Designing a minibinder against a NifB/NifX family protein

The target was a NifB/NifX family molybdenum-iron cluster-binding protein from the TACK group: MVKLRIAVATDGKNGIDDAVSNVFGRAKTFTIVDVDDEKIISVKVLENPALSYSHGAGPIAIKTLIDDGVKVVIANELGIGASEILQQHNIIYIQEKPGTNAGAAIKNALRTQNKKS

The starting design was a 94-residue minibinder: DVTVELEGKEVTIRNKKGKLLAVATLKDSKKEDGIEYLYYNMYDDDSDDPVGRIKVKAKNGNVYSAIMEILEKDPDDPYKNKYRVKETIYYKVQ

Predicted complex (target, then binder):
Amino acid sequence: MVKLRIAVATDGKNGIDDAVSNVFGRAKTFTIVDVDDEKIISVKVLENPALSYSHGAGPIAIKTLIDDGVKVVIANELGIGASEILQQHNIIYIQEKPGTNAGAAIKNALRTQNKKS
Amino acid sequence: DVTVELEGKEVTIRNKKGKLLAVATLKDSKKEDGIEYLYYNMYDDDSDDPVGRIKVKAKNGNVYSAIMEILEKDPDDPYKNKYRVKETIYYKVQ
Repeated sequence: MVKLRIAVATDGKNGIDDAVSNVFGRAKTFTIVDVDDEKIISVKVLENPALSYSHGAGPIAIKTLIDDGVKVVIANELGIGASEILQQHNIIYIQEKPGTNAGAAIKNALRTQNKKS
Repeated sequence: DVTVELEGKEVTIRNKKGKLLAVATLKDSKKEDGIEYLYYNMYDDDSDDPVGRIKVKAKNGNVYSAIMEILEKDPDDPYKNKYRVKETIYYKVQ
């Protein structure tokens, strides 16, 4: 089974109709999709557990996504701490501007992954 | 009470319900008299400056001490841009 789990940093619960959040660690939600053969086969929205933390939220958010099986993260900016954890787990980071439609961001990410496979 | 997991250059601290309390990456380490001293930097999302440090002691692969130090810029030495400990959080390791 060739499944790819992608997380988009978002601020709502609108699924693929949502928009990319401004800052990864302070995003209100993560919109998580499973993709098979370039098609989205499931969508879920996870409330960001890191929002309750005063320090080190980015790494906590990344680890939460890693524990959930995420392999690709789409977000505007990552801090040093989140970036370090992401690299150690070979998670693909794709930058998208805040406000970019989450579905469009996912489609762009899939084109990038096709070039690497 | 917390659990402290070391995996490669990563430390993960969880409460007894499994909730993530801290995740950080190794900055420095030393080993003296069979005790491993591990130092991890903490960063906020939008800054390259460290805001804290996690210090871990382990013996024979078993973590027995973990603390978090919250940092602030030292107001007494602005020319050197040094940091000082503002607060220390002591974890009770399971």

The site on the target comprised two helices, one bearing P59, I60, K63 and D67, the other I80, G81, E84, I85, Q88 and H89. Loops contributed G25, R26 and Y53 through G56. All structures and effects on binding described here were computed, not measured in a laboratory. Each variant carried substitutions in the binder and was compared with the baseline, the best design up to that point.

1. L21I+T25V changed strand 3, where L21 grazed target Y53 and I60, and T25 rested on target E84. The pair was predicted to strengthen binding and became the baseline. I21 remained peripheral, while V25 lay against target G81, E84 and I85. Trading a hydroxyl for a methyl probably suited this largely nonpolar patch, though neither substitution was tested alone.

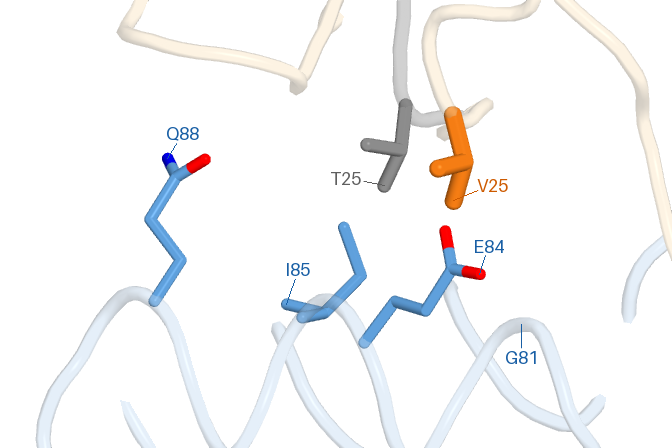
T25V is shown beside target G81, E84, I85 and Q88, with the old side chain gray, the new one orange and target residues blue. Throughout, dashed lines are the polar contacts of just the one model drawn; the text follows the consensus of the predictions, so the two can differ.

2. D44F+D45T replaced two loop aspartates. D44 had formed a salt bridge with target R26 and hydrogen bonds to the target backbone at G56 and A57, while D45 bonded to it at G25. The modelled interaction got much weaker. The variant could not be placed reliably, so the loss of these polar anchors was only a plausible cause.

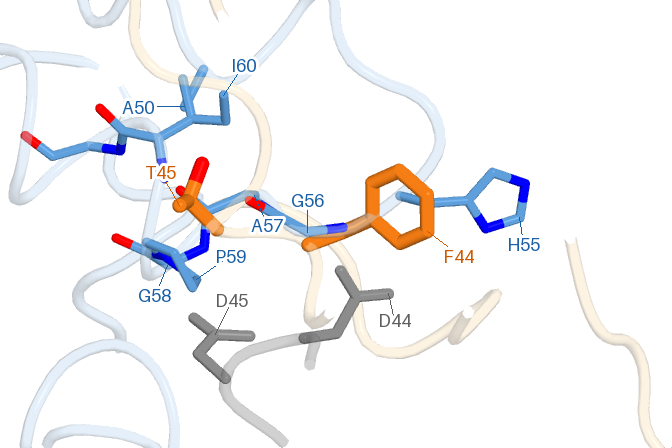
D44F+D45T is overlaid on the earlier design's pose, near target H55 through A61.

3. T12V+R14Y altered strand 2, where T12 brushed target K63, and R14 sat near that lysine while pairing with target D67. Affinity was expected to fall sharply. V12 settled against target K63, but Y14 hardly reached K63 or D67, and binder E10 lost its bridge to K63. Nonpolar contact apparently could not replace the charge pairs.

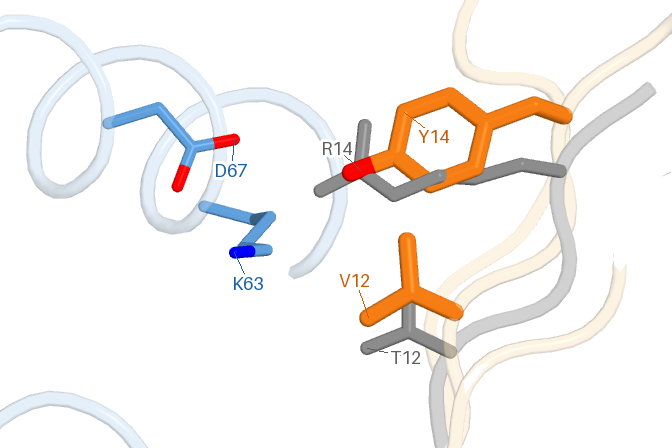
T12V+R14Y is shown with target K63 and D67.

4. V25I enlarged the valine lying against target G81, E84 and I85. Predicted binding was essentially unchanged, and valine stayed. I25 met target E84 and I85 but not G81, suggesting that the extra carbon found nothing useful to fill.

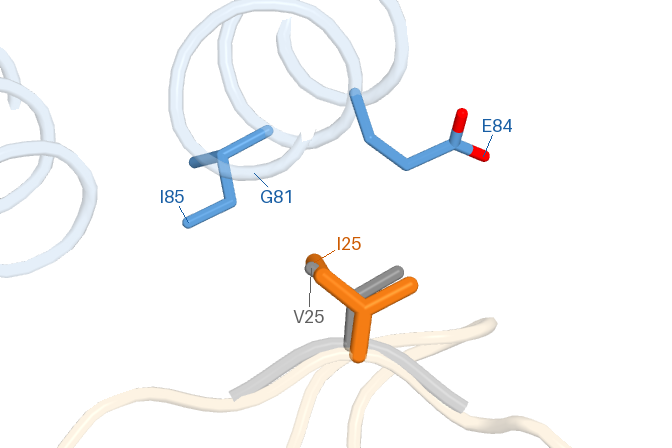
V25I appears beside target G81, E84 and I85.

5. K9R+M68K changed a loop lysine that had a backbone hydrogen bond with target Q88, and a strand 6 methionine without lasting target contact. The modelled interaction got stronger, and both substitutions were carried forward. R9 kept the bond and added a salt bridge to target E84, while K68 still had no steady partner. The new charge pair offered the likeliest explanation, although an indirect contribution from K68 remained possible.

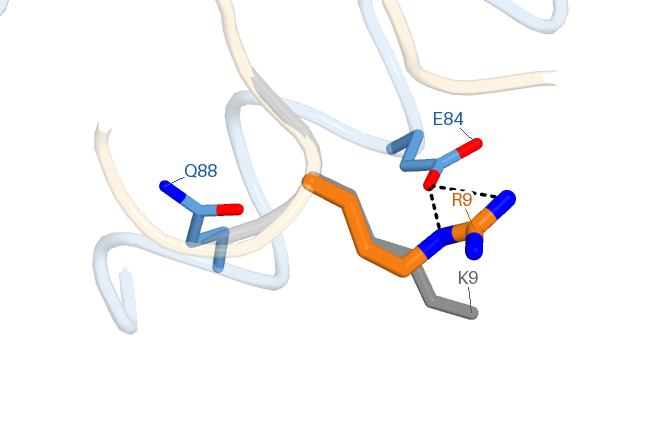
K9R is shown with target E84 and Q88.

6. V23I+M42Y enlarged V23, which sat on target P59, I60 and K63, and M42, which leaned on target H55. This was predicted to weaken binding greatly. I23 additionally reached target I85, and Y42 hydrogen-bonded to the target backbone at H55 and G56. However, binder R9 lost its links to target E84 and Q88, and binder E7 its bridge to K63. The added bulk may have shifted the binder away from these partners.

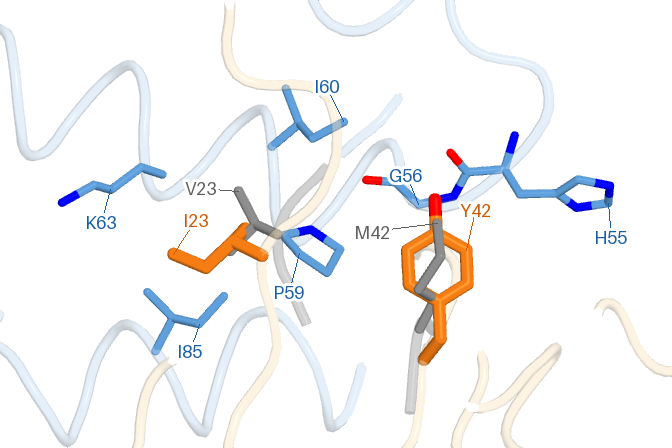
V23I+M42Y appears among target H55, G56, P59, I60, K63 and I85.

7. V23W+V25R put large side chains in place of the valines covering target P59, I60 and K63, and E84 and I85, respectively. The pair was expected to reduce affinity severely. No dependable binding arrangement emerged, perhaps because strand 3 lay too close to the helices to accommodate such bulk.

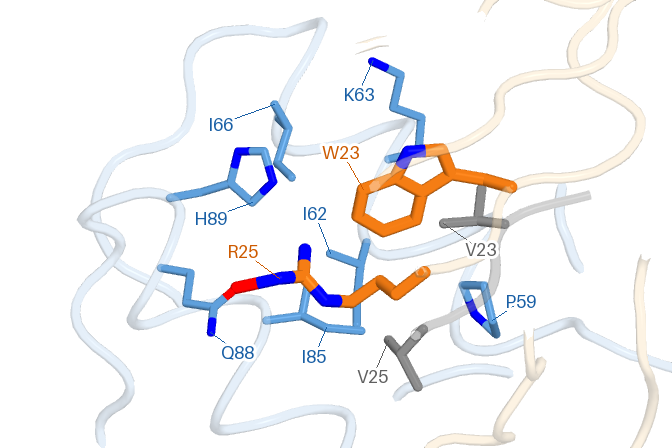
V23W+V25R is shown near target P59, K63, I85, Q88 and H89.

8. V23L+Y43F lengthened the valine over target P59, I60 and K63, and removed the hydroxyl from the tyrosine against target I80 and G81. The modelled interaction became far weaker. With no trustworthy placement, the contacts could not explain why two conservative substitutions cost so much.

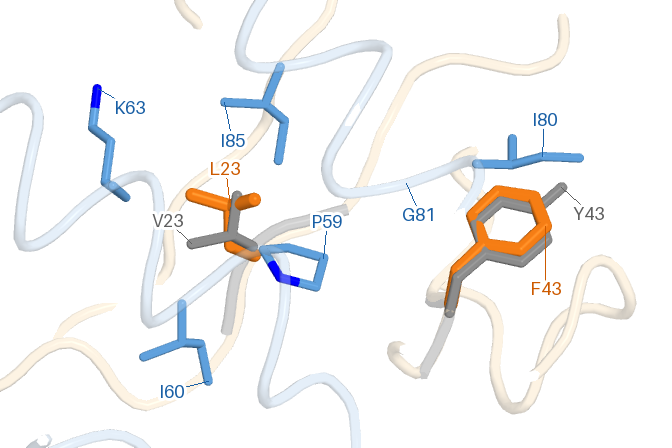
V23L+Y43F appears with target P59, I60, K63, I80, G81 and I85.

9. T12V+A22R changed T12, by now resting on target K63, and A22, which skimmed target I60. Binding was predicted to weaken. V12 kept its contact and R22 bonded to the backbone of target H55. Binder K27 gained a bridge to target E84, but R9 lost its own, and binder E10 lost its bridge to target K63. The gains seemingly did not cover the losses.

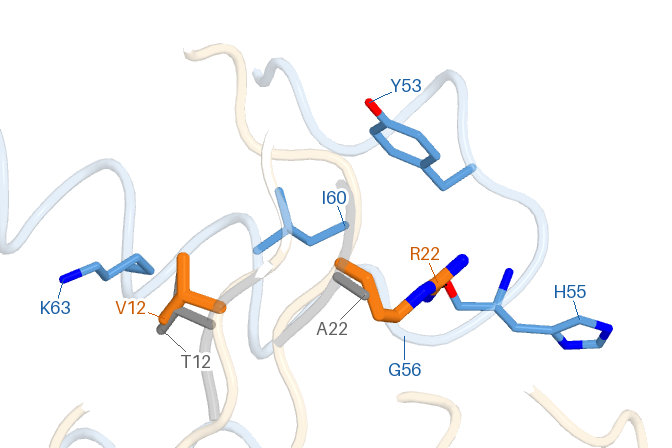
T12V+A22R is shown beside target Y53, H55, G56, I60 and K63.

10. E7Y+E10D altered two glutamates that both paired with target K63 and bonded to Q88, with E10 also contacting target I85 and H89. Expected affinity stayed about level, and the baseline was kept. Y7 lay against target H89, while D10 retained I85 and H89. Aromatic contact may have offset the missing salt bridges.

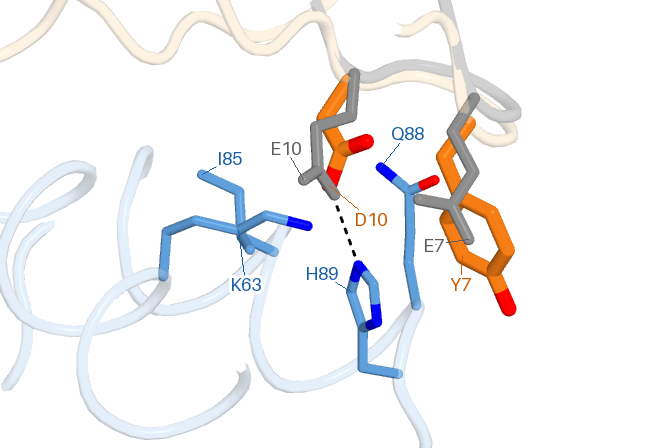
E7Y+E10D appears with target K63, I85, Q88 and H89.

11. R9F+E10I made two charged positions hydrophobic. R9 had engaged target E84 and Q88, and E10 target K63, I85, Q88 and H89. The variant was predicted to weaken binding substantially. F9 rested on target Q88 and I10 on K63 and I85, but their salt bridges and hydrogen bonds were gone. This edge of the site probably needed polar partners.

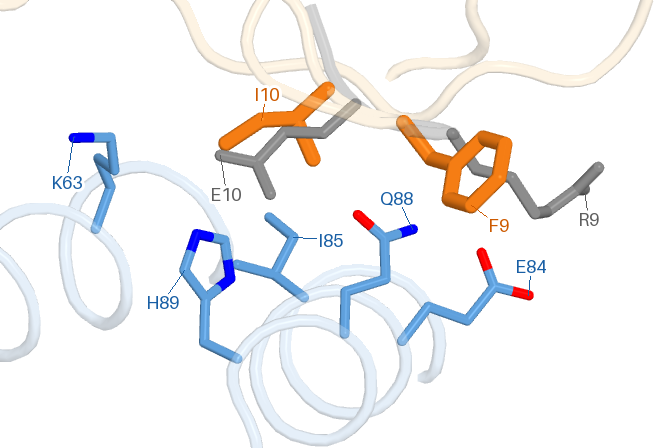
R9F+E10I is shown with target K63, E84, I85, Q88 and H89.

12. R14K kept the positive charge of a residue that bridged to target D67 and lay near target K63. It was expected to reduce affinity. K14 made only glancing contact with D67, suggesting that arginine's longer reach and broad charged tip mattered beyond charge alone.

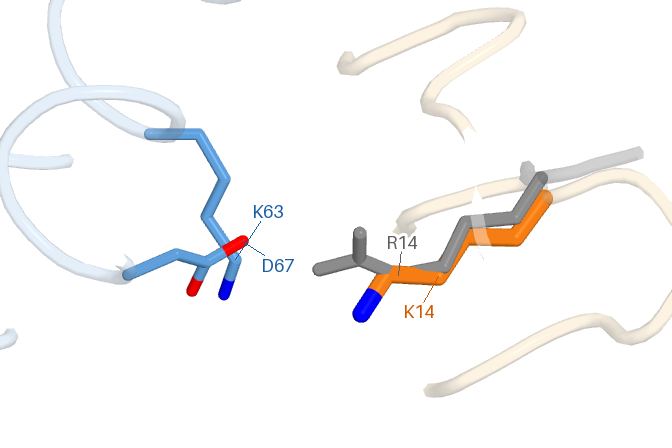
R14K appears beside target K63 and D67.

13. E7Y+V51R replaced E7, a partner of target K63 and Q88, and V51, which touched target H55 from strand 5. The modelled interaction held about steady, and neither substitution was adopted. Y7 gave up the salt bridge but kept its backbone bond and lay against target Q88 and H89, while R51 still met H55. Both positions seemed fairly tolerant.

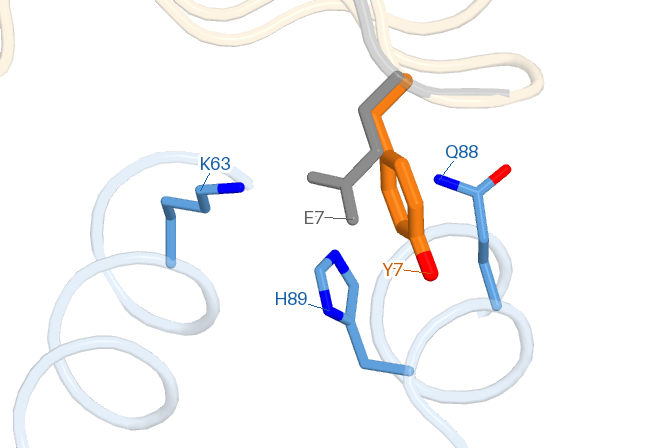
E7Y is shown near target K63, Q88 and H89.

14. D44E+D48E lengthened two loop acids, D44 at target R26, G56 and A57, and D48 at target I80. The modelled interaction got weaker. E48 kept its contact, and E44 retained target R26 and G56 and touched H55, but lost the backbone bond to A57. Aspartate's shorter reach may have fitted that backbone better, though D44E was not isolated.

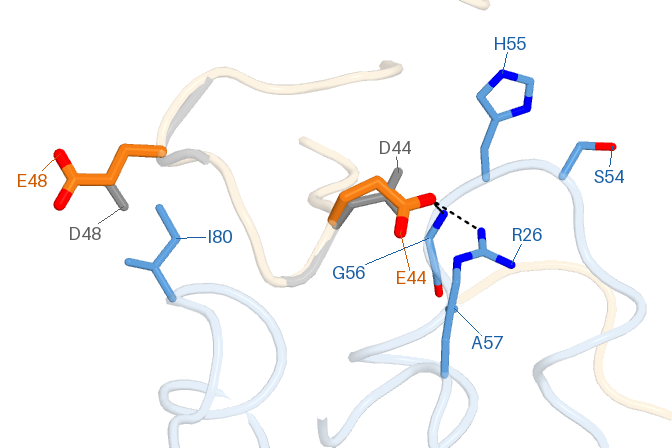
D44E+D48E appears among target R26, H55, G56, A57 and I80.

15. E10D+A22L shortened the glutamate serving target K63, I85, Q88 and H89, and enlarged the alanine near target I60. A large drop in affinity was predicted. D10 held only target H89, L22 gained nothing, and binder M42 and I70 came away from target H55. Since E10D had been tolerated alongside E7Y, either A22L or the particular combination was probably responsible.

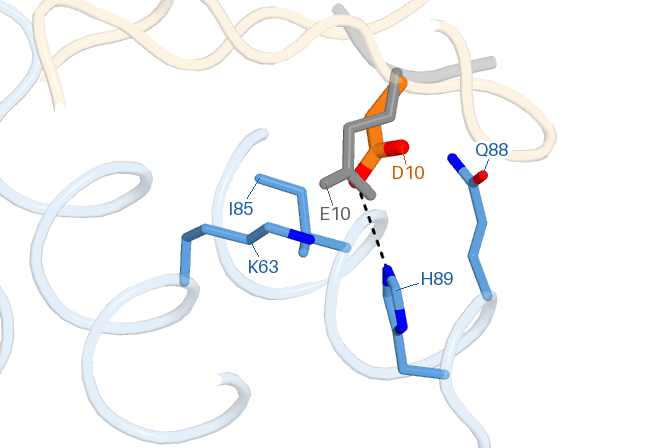
E10D is shown with target K63, I85, Q88 and H89.

16. R9K+V25T restored two starting residues, where R9 engaged target E84 and Q88 and V25 covered target E84 and I85. This was expected to reduce affinity markedly. K9 scarcely reached Q88 and formed no salt bridge, while T25 hydrogen-bonded to E84 but left I85. The result supported the joint value of arginine and valine without separating their contributions.

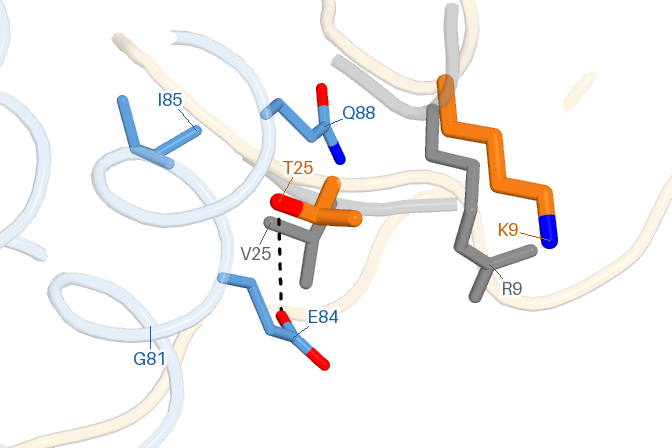
R9K+V25T appears beside target G81, E84, I85 and Q88.

17. V25F introduced a ring where valine met target E84 and I85. The modelled interaction weakened greatly. F25 additionally reached target P59 and G81, yet binder R9 lost its backbone bond with target Q88. The ring may have wedged the surfaces apart, so that touching more residues did not mean fitting better.

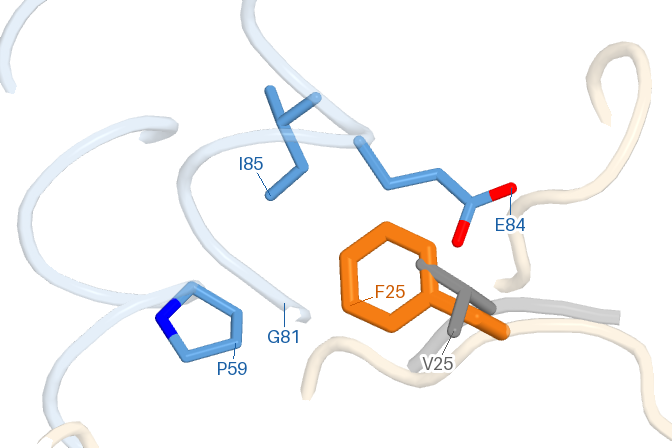
V25F is shown among target P59, G81, E84 and I85.

18. L20F+A22R changed a loop leucine that lay on target I60 and K63 and had a backbone bond with Y53, along with the alanine near I60. Binding was predicted to become much weaker. F20 kept those contacts and R22 bonded to the backbone of target H55, but binder R9 lost target E84 and binder Y43 lost target G81. Both A22R variants broke the R9 bridge, hinting that R22 shifted the binder.

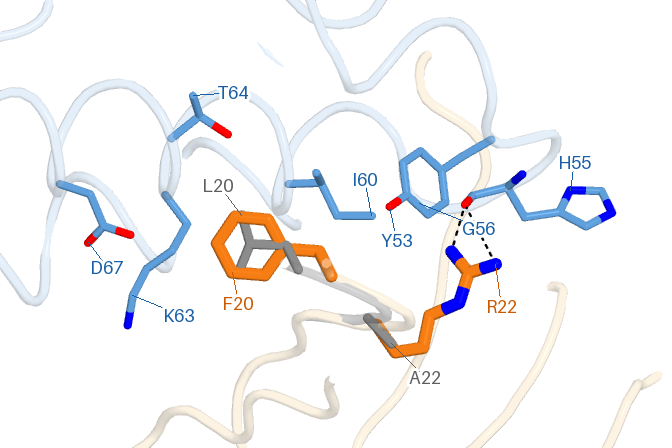
L20F+A22R appears with target Y53, H55, I60, K63 and D67.

19. L20I moved the branch point of the same leucine, at target Y53, I60 and K63. It was expected to enhance affinity and became the baseline. I20 kept these partners, binder K19 and I21 settled onto target Y53, and binder E10 onto target Q88, although D44 lost its bridge to target R26. Branching nearer the backbone may have shaped the binder loop to fit more closely.

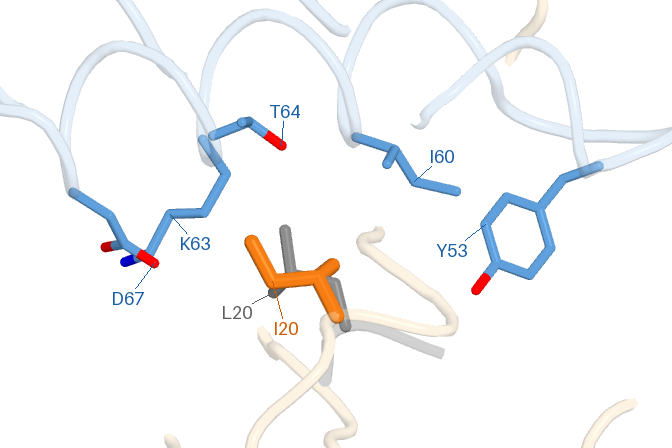
L20I is shown beside target Y53, I60, K63, T64 and D67.

The best design overall carried K9R+L20I+L21I+T25V+M68K and was predicted to bind far more strongly than the start, with a confidently modelled interface: DVTVELEGREVTIRNKKGKIIAVAVLKDSKKEDGIEYLYYNMYDDDSDDPVGRIKVKAKNGNVYSAIKEILEKDPDDPYKNKYRVKETIYYKVQ

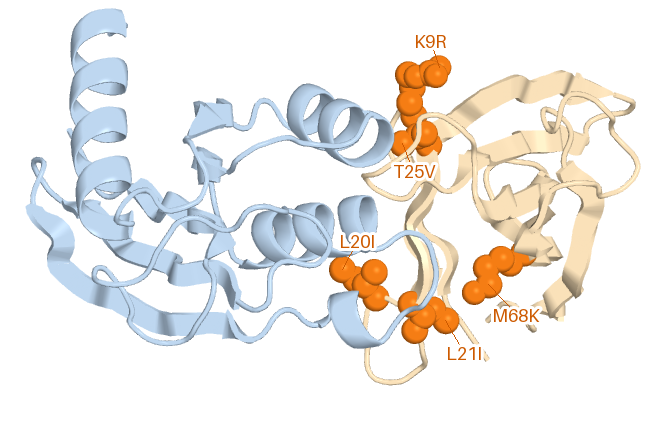
The final complex is shown with the target pale blue, the binder pale orange and side chains that differ from the start as orange spheres.

The predictions favored compact, branched hydrophobic residues against the target helices: binder I20 on target I60 and K63, V23 on target P59, I60 and K63, and valine or isoleucine at binder position 25 on target E84 and I85. Binder Y43 covered target I80 and G81, while binder M42, V51 and I70 met target H55.

Around this center, the predictions favored polar side chains of suitable reach: arginines at binder positions 9 and 14 for target E84 and D67, an acid at position 10 for target H89, and aspartates at 44 and 45 for the target backbone. They disfavored an aromatic ring at position 25 and lysine at 14, as well as combinations that enlarged positions 22 or 23 or stripped the charges from 9 and 10 or from 44 and 45.